The starting design was a 90-residue helical minibinder with a long aspartate tail, modelled against an archaeal DUF2258 domain-containing protein. It sat with its second, third and fourth helices against a helical face of the target. All structures and binding effects described here were predicted by computation, and none was measured.

Target sequence: MSAEERLLSTGLVFVAGYAAKIRRTIFAQTRDDISNGVIEKTEVAKAMGNLNATLFKILIEKLNLDKRDVVRVRIPYTIDNGTIKWHWDKLEIEAYRKYEIPNLEEKVKEALSEAEATQ

Starting design: DSLYEYLRIYISTRLAKLAKKNGISDAEEDFLYEEFLGVLEASKGESSESYLAAVENQLDDIEDAVESDPDAFRAMFDDDDDDDDDDDDD

This is the structural model for those sequences.
Amino acid sequence: MSAEERLLSTGLVFVAGYAAKIRRTIFAQTRDDISNGVIEKTEVAKAMGNLNATLFKILIEKLNLDKRDVVRVRIPYTIDNGTIKWHWDKLEIEAYRKYEIPNLEEKVKEALSEAEATQ
Amino acid sequence: DSLYEYLRIYISTRLAKLAKKNGISDAEEDFLYEEFLGVLEASKGESSESYLAAVENQLDDIEDAVESDPDAFRAMFDDDDDDDDDDDDD
Repeated sequence: MSAEERLLSTGLVFVAGYAAKIRRTIFAQTRDDISNGVIEKTEVAKAMGNLNATLFKILIEKLNLDKRDVVRVRIPYTIDNGTIKWHWDKLEIEAYRKYEIPNLEEKVKEALSEAEATQ
Repeated sequence: DSLYEYLRIYISTRLAKLAKKNGISDAEEDFLYEEFLGVLEASKGESSESYLAAVENQLDDIEDAVESDPDAFRAMFDDDDDDDDDDDDD
């Protein structure tokens, strides 16, 4: 009898852009529900603000990620009685940071020189 | 209680300035205000510094969104079907 669980996923995004991505994604996922009167547009806005503020605390304050780090956030939710219920216990966060390779430019130039020599 | 009222006034003031600067309508401003009510709910019971940090982060995000692609930002408030940006491709 409970509402079907849905998944909000950002895909891979820079930390600087997580909130904007969530905003676009949740509106796209709930557009029909808004049109059919299942949930008010303002209730979606409130839920979105709640999620983004909570993720700010996690991503920035707890995890101390940088704006250029890459994350993927996945959180299931249901729409119940005209409100969004975030399933926090199923929240998944992936985080990635650019791996620095010593002498990268020089190694690439060497490889290109070698490739040209065999032509 | 008085911190909550202060923040509501602060948010309203900042949103009014943002709306004037970027041509955001009263209806769009009201929508953004509701988003900030969600931010305040998420911070409930925390320090005043935590409330302010969350509010400032959300203001920065909205300002960046409006500045980077104002047409896409506006389209989000329409009742219609401008959601080609569904990227649930994991």

On binder helix 2, Phe31 rested against target Phe27, Lys41, Ala45 and Met48, Glu35 formed a salt bridge with target Arg23, and Val39 covered target Gly49 and Ala53. On helix 3, Ala53 and Asn57 lay against target Phe56, while Asp61 also paired with target Arg23. Helix 4 brought Met76 onto target Arg23 and Phe27.

## Mutant 1: D90A

Per the model, D90A probably did not alter affinity for the target. Asp90, the binder's last residue, had only grazed target Arg72 and Arg74, and alanine made no lasting contact. Such a fleeting attraction between opposite charges was apparently worth little, and the parent sequence stayed as it was.

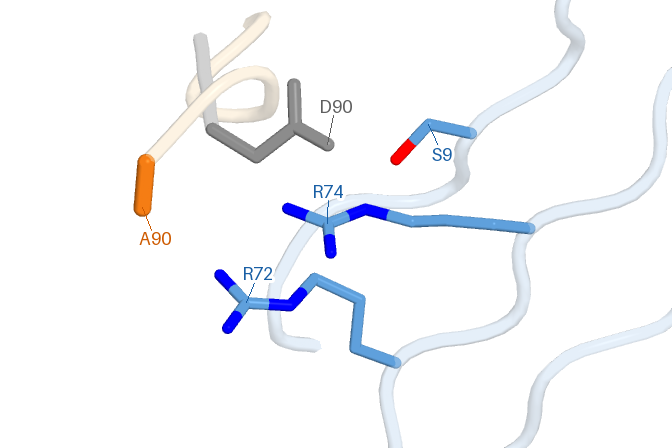
D90A near target Ser9, Arg72 and Arg74, with the old side chain in gray, the new one in orange and target residues in blue. Dashes in these pictures mark polar contacts in a single prediction; the text goes by what most predictions agree on, which may be fewer bonds.

## Mutant 2: A27E and E34H

In summary, A27E with E34H was a predicted improvement. Both sat in binder helix 2, where position 27 had no steady partner before or after, and His34 lay against target Thr42 as the glutamate had. A salt bridge also appeared between binder Glu41 and target Lys46. That may have helped, but neither mutation could be credited alone. Both entered the parent sequence.

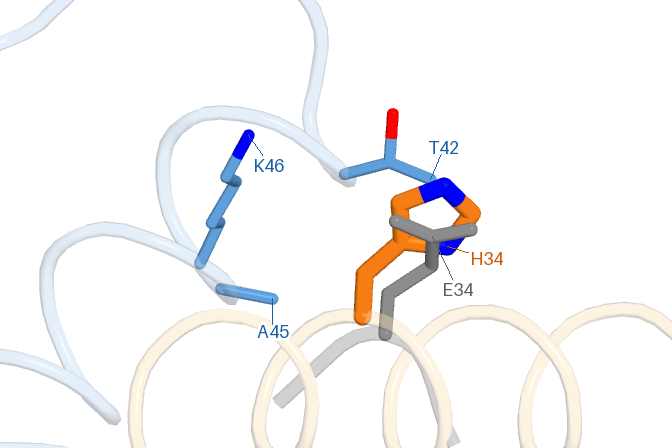
E34H beside target Thr42, Ala45 and Lys46.

## Mutant 3: A54G

Binding was computed for A54G, which hurt it badly. Ala54, in binder helix 3, had only brushed target Phe56, yet the mutant could not be placed reliably on the target. Glycine removes the methyl group and makes the backbone more flexible, so a less stable helix was a plausible cause. Ala54 stayed.

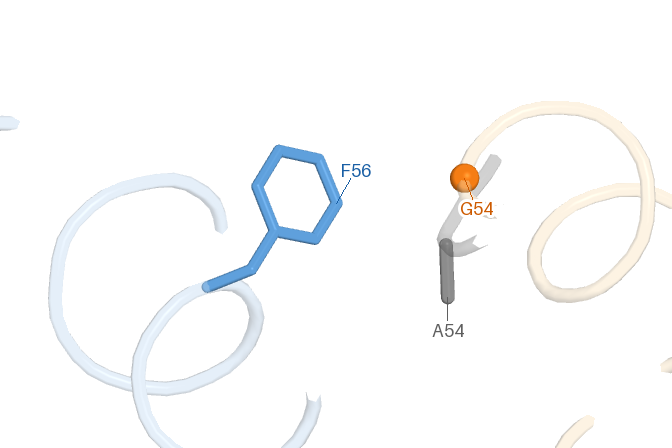
A54G overlaid on the parent's pose, with target Phe56.

## Mutant 4: D89V

Put simply, D89V was predicted to leave the binder sticking just as before. Neither aspartate nor valine at this tail position held on to the target. Binder Met76 lost its contact with target Arg24 at no evident cost, and the mutation was not kept.

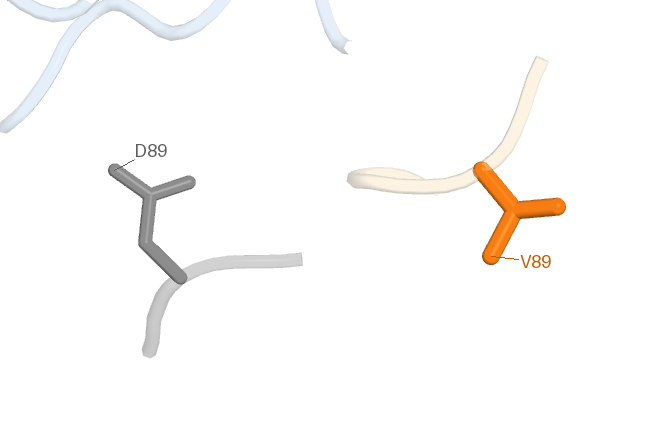
D89V with the parent overlaid on the mutant's pose and no target residue near enough to draw.

## Mutant 5: H34L

Mutant H34L behaved in the model as a compromised binder. Binder His34 had rested on target Thr42, and with leucine there was no dependable binding arrangement. Since glutamate and histidine had both been accommodated, the site may have preferred a polar side chain. The parent sequence kept His34.

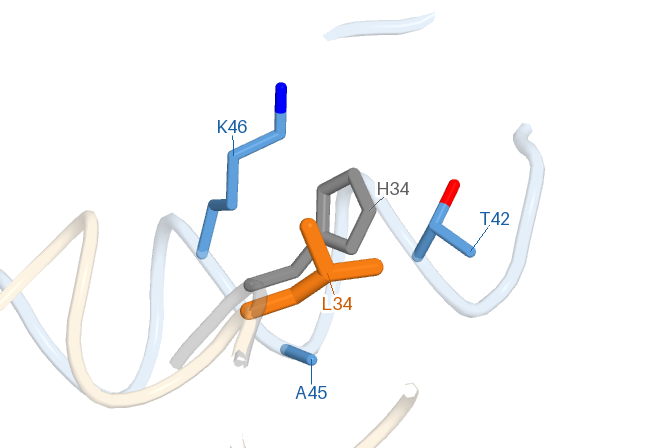
H34L beside target Thr42, Ala45 and Lys46.

## Mutant 6: E35N and V39L

According to the model, E35N with V39L probably lowered affinity a great deal. Binder Glu35 had paired with target Arg23 and lain across Ala45 and Met48, while binder Val39 covered target Gly49 and Ala53. The double mutant had no convincing fit. The shorter, neutral asparagine could not supply the salt bridge, and leucine may have been too long for so close an approach, but the two effects could not be separated. Both mutations were dropped.

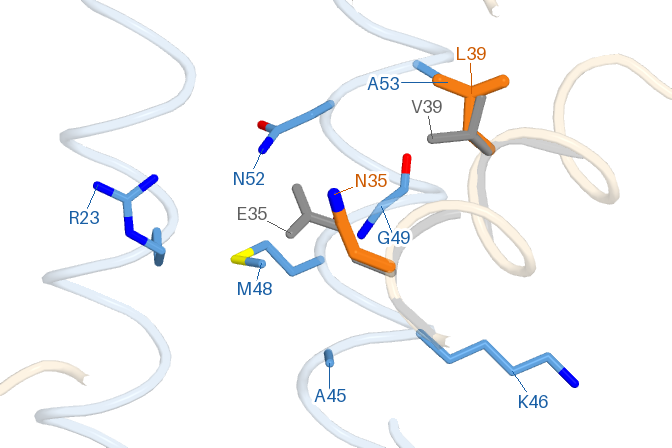
E35N and V39L with target Arg23, Ala45, Lys46, Met48, Gly49, Asn52 and Ala53.

## Mutant 7: H34F and L37A

H34F with L37A amounted to a large predicted setback. In binder helix 2, His34 had contacted target Thr42 and Leu37 had skimmed target Lys46, but the mutant's placement was uncertain. This agreed with a dislike of hydrophobic residues at position 34, although losing Leu37 could also have been responsible. Neither mutation was kept.

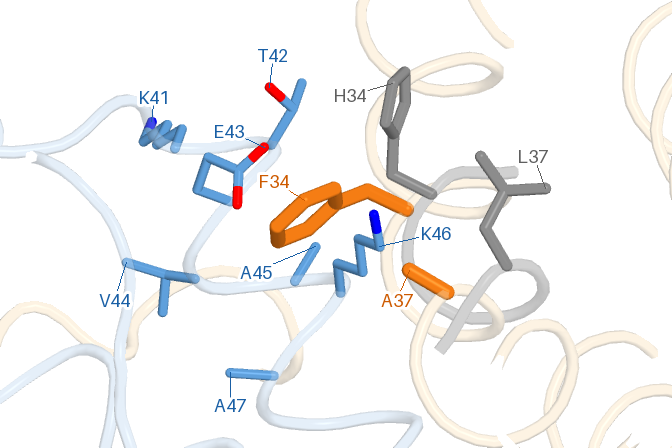
H34F and L37A overlaid on the parent's pose, along target Lys41 through Ala47.

## Mutant 8: F31W

When binding was modelled for F31W, it suffered severely. Binder Phe31 had leaned on target Lys41 in the parent, and with tryptophan no trustworthy complex emerged. The larger indole ring probably needed more room than this part of the interface offered. The parent sequence was unchanged.

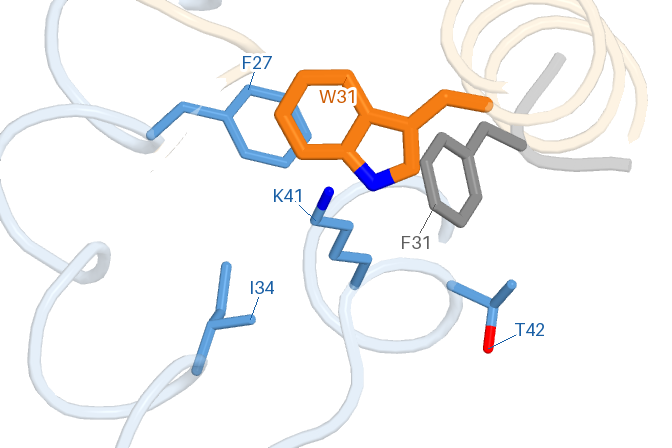
F31W among target Phe27, Ile34, Lys41 and Thr42.

## Mutant 9: E46S

In plain terms, the E46S binder was expected to stick about as tightly as its parent. Glu46, in the loop after binder helix 2, had formed a salt bridge with target Lys57, which serine scarcely reached. Elsewhere, binder Asp79 gained a backbone hydrogen bond to target Arg31, and binder Met76 came off target Arg24. The salt bridge seemed either dispensable or compensated for, and Glu46 stayed.

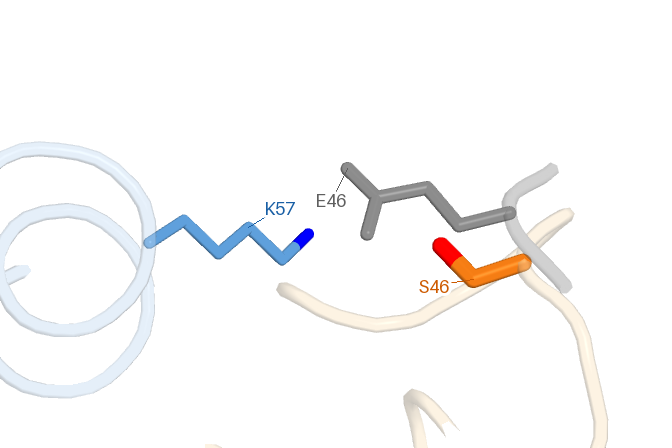
E46S next to target Lys57.

## Mutant 10: F77E

Mutant F77E was modelled as a severely compromised binder. Phe77, in binder helix 4, had hydrogen-bonded through its backbone to target Lys41, and the mutant found no well-defined position. Glutamate has the same backbone, so that bond did not explain the loss. More likely the ring supplied nonpolar packing that a charged group could not replace. Phe77 was retained.

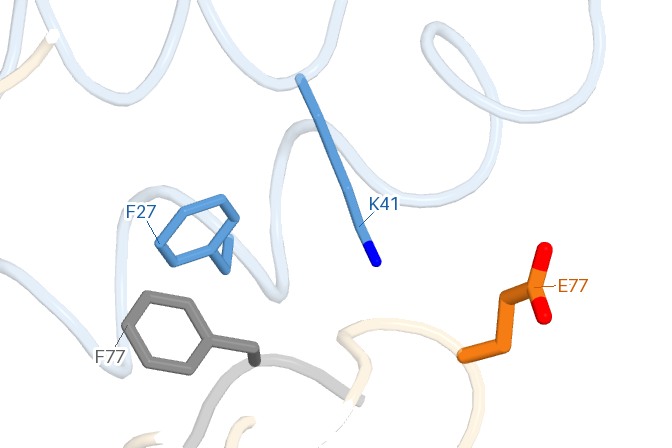
F77E overlaid on the parent's pose, with target Phe27 and Lys41.

## Mutant 11: D79P

Per the model, D79P probably boosted affinity. Asp79, just past binder helix 4, had formed a salt bridge with target Arg31, which proline touched only lightly. Binder Asp86 settled against target Lys21, while the bridge from binder Glu41 to target Lys46 disappeared. These contacts did not readily explain a gain, though proline may have helped by stiffening the start of the tail. D79P joined the parent sequence.

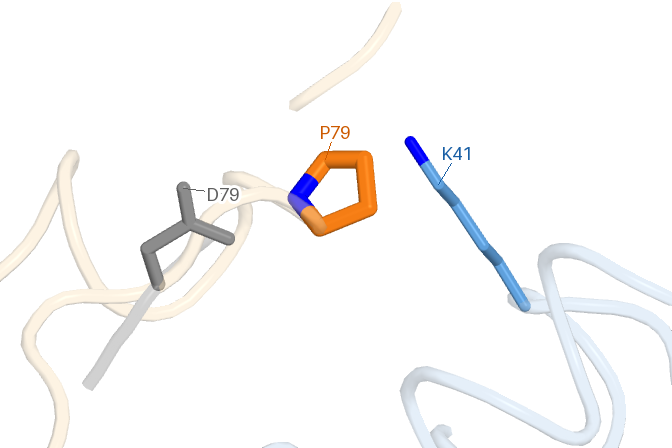
D79P near target Lys41, with the parent overlaid on the mutant's pose.

## Mutant 12: Q58E

In short, Q58E was a major predicted setback. Gln58, in binder helix 3, had made glancing contact with target Arg23 and Asn52, and the mutant could not be positioned with any certainty. An acid near arginine might look attractive, but binder Glu35 and Asp61 already paired with that residue. Partly burying another negative charge may have cost more than it returned, and Gln58 stayed.

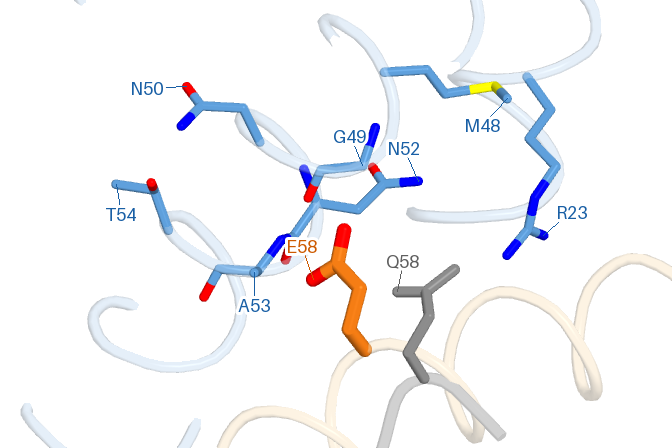
Q58E overlaid on the parent's pose, with target residues including Arg23, Met48, Asn52 and Ala53.

## Mutant 13: F31I

Binding was evaluated for F31I, which was predicted to help. Binder Phe31 had contacted target Phe27 and Lys41, whereas isoleucine kept only Lys41, and binder Asp86 left target Lys21. The contacts alone therefore offered no explanation. Taken with the tryptophan result, the gain suggested that a smaller hydrophobic residue let helix 2 seat more comfortably. F31I was carried forward.

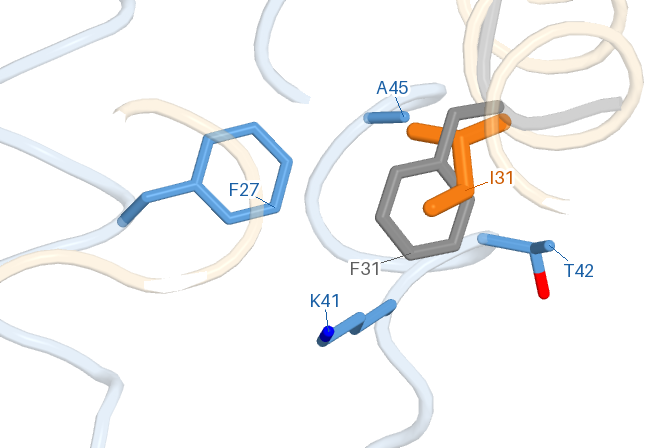
F31I among target Phe27, Lys41, Thr42 and Ala45.

## Mutant 14: G38T

Put simply, G38T made the modelled binder stick far less tightly. Gly38, in binder helix 2, had been just within reach of target Lys46, Gly49 and Asn50, and threonine left no reliable fit. The helices probably passed too closely here to admit a branched side chain. The parent sequence kept its glycine.

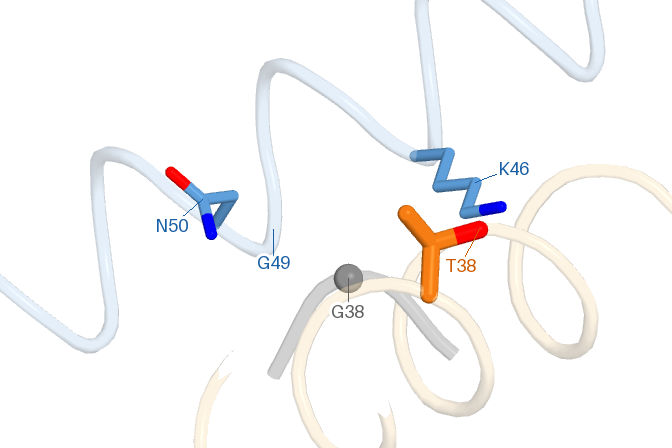
G38T overlaid on the parent's pose, opposite target Lys46, Gly49 and Asn50.

## Mutant 15: N57F

Mutant N57F behaved as an improved binder in the prediction. Asn57, in binder helix 3, had lain against target Phe56, and phenylalanine extended that contact to target Tyr18 and Ile60. Binder Ala53 also closed onto target Phe56, and binder Gln58 gained hydrogen bonds to target Tyr18 and the backbone of target Asn52. The ring apparently suited this largely nonpolar patch better than an amide and helped settle its neighbours. N57F entered the parent sequence.

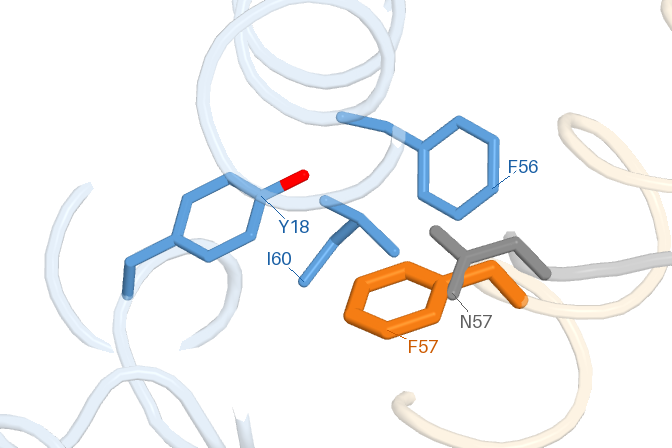
N57F with target Tyr18, Phe56 and Ile60.

## Mutant 16: D61S

The model indicated that D61S probably raised affinity. In binder helix 3, the salt bridge from Asp61 to target Arg23 became a hydrogen bond from serine, and binder Gln58 now bonded to the same arginine. Binder Glu41 regained its bridge to target Lys46, while binder Asp88 left target Gly11. A small, neutral partner may have allowed a better polar network around the arginine. D61S was kept.

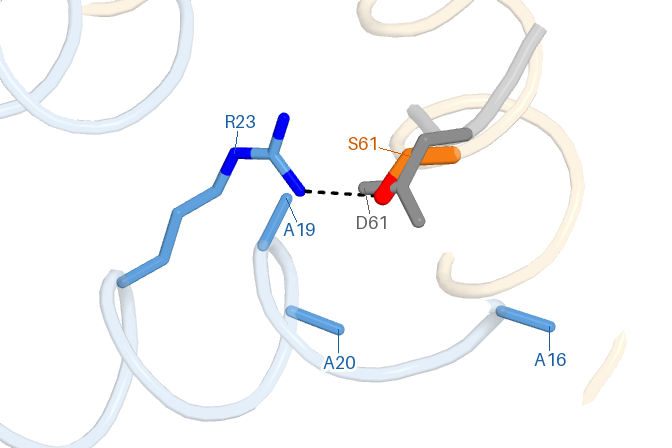
D61S beside target Ala16, Ala19, Ala20 and Arg23.

## Mutant 17: Q58E alongside Ser61

On this parent sequence, Q58E came out as a predicted setback. Binder Gln58 had hydrogen-bonded to target Tyr18, Arg23 and the backbone of Asn52. Glutamate stayed against Asn52 and formed a salt bridge with Arg23, but lost the bonds to Tyr18 and the backbone. Binder Glu46 also gained packing against target Lys57, and binder Met76 lost target Phe27. Glutamine's amide can donate hydrogen bonds and a carboxylate cannot, which may have contributed to both Q58E results. The mutation was dropped.

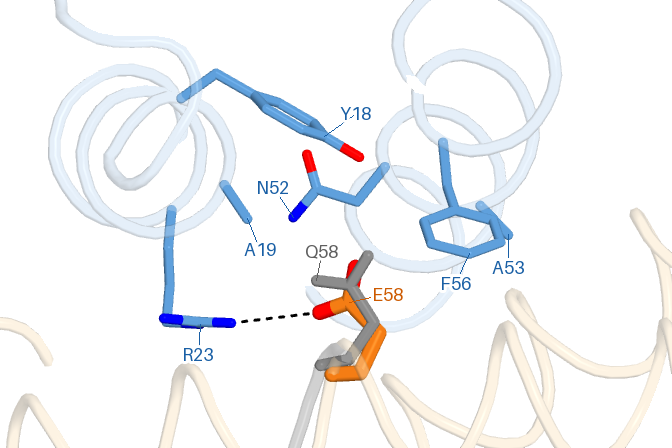
Q58E among target Tyr18, Ala19, Arg23, Asn52, Ala53 and Phe56.

## Mutant 18: E63Q

Binding was computed for E63Q, which neither helped nor hurt. Position 63 of binder helix 3 had no persistent target contact with either side chain, so its charge seemed unimportant to the interface. The parent sequence kept Glu63.

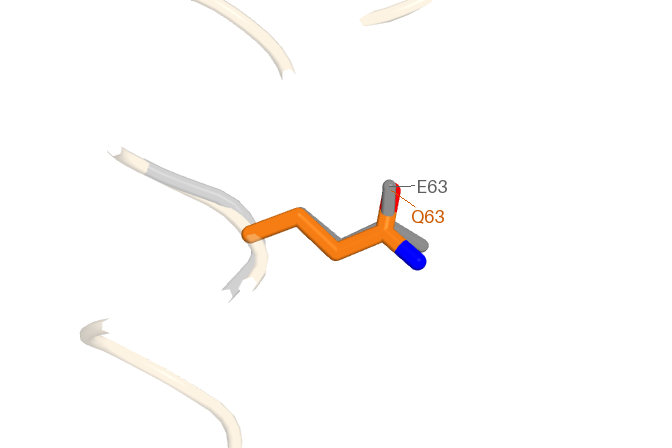
E63Q, with no target residue near enough to draw.

## Mutant 19: D81Y

Simply put, D81Y left the binder's predicted grip about the same. In the binder's tail, Asp81 had only grazed target Arg31, whereas tyrosine lay across target Arg24, Phe27 and Ala28 and made a backbone hydrogen bond to Arg31. However, binder Pro79 lost its packing against that arginine. This exchange, or the cost of ordering a flexible tail, may have cancelled the benefit. The mutation was not kept.

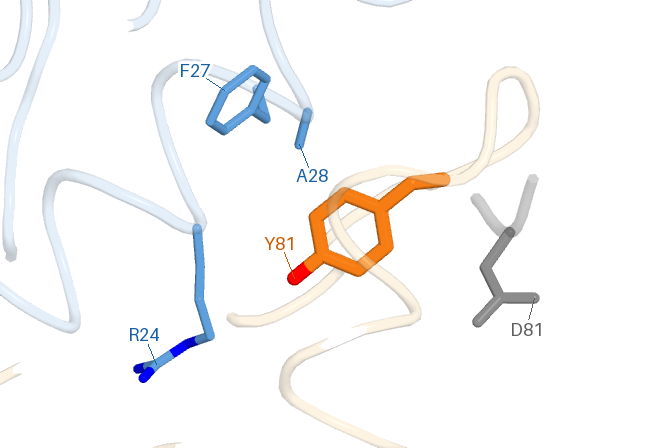
D81Y near target Arg24, Phe27 and Ala28, with the parent overlaid on the mutant's pose.

## The final design

The best design was mutant 16, which carried A27E, F31I, E34H, N57F, D61S and D79P. It was predicted to bind far better than the starting design, and its interface was modelled with confidence.

Final sequence: DSLYEYLRIYISTRLAKLAKKNGISDEEEDILYHEFLGVLEASKGESSESYLAAVEFQLDSIEDAVESDPDAFRAMFDPDDDDDDDDDDD

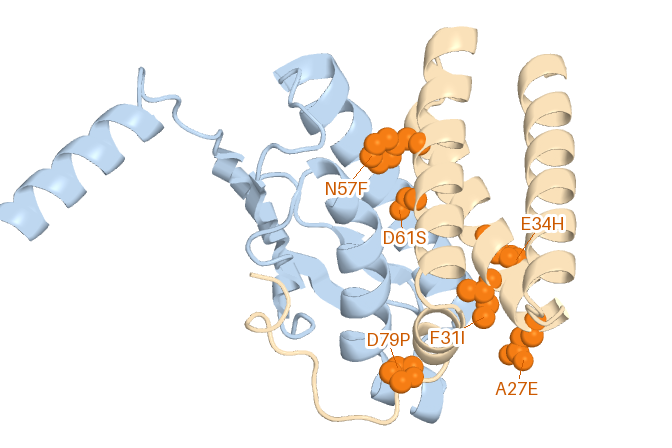
The final complex, with the target in pale blue, the binder in pale orange and side chains that differ from the start as orange spheres.

## What this target wants from a binder

Along binder helix 2, the predictions favored a close fit of compact side chains: Ile31 against target Lys41, glycine at position 38, and Val39 over target Gly49 and Ala53. Polar residues completed that face, with His34 on target Thr42, Glu35 paired with target Arg23, and Glu41 with target Lys46. Binder Glu35 and Val39 were only tested together, so their separate importance remained open.

On helix 3, they favored an aromatic residue at 57 against target Tyr18 and Phe56, alanine at 54, and neutral hydrogen-bonding residues, Gln58 and Ser61, around target Arg23. Further along, the binder's hydrophobic Met76 and Phe77 covered target Phe27, and its Pro79 rested on target Ala28 and Arg31.

The predictions argued against extra bulk at binder positions 31 and 38, a hydrophobic residue at 34, glycine at 54, and acids at 58, 61 or 77. The mutations tried at 46, 63, 81, 89 and 90 made little difference. Although this target face is rich in lysine and arginine, modelled binding appeared to gain more from fit and well-placed hydrogen bonds than from additional negative charge.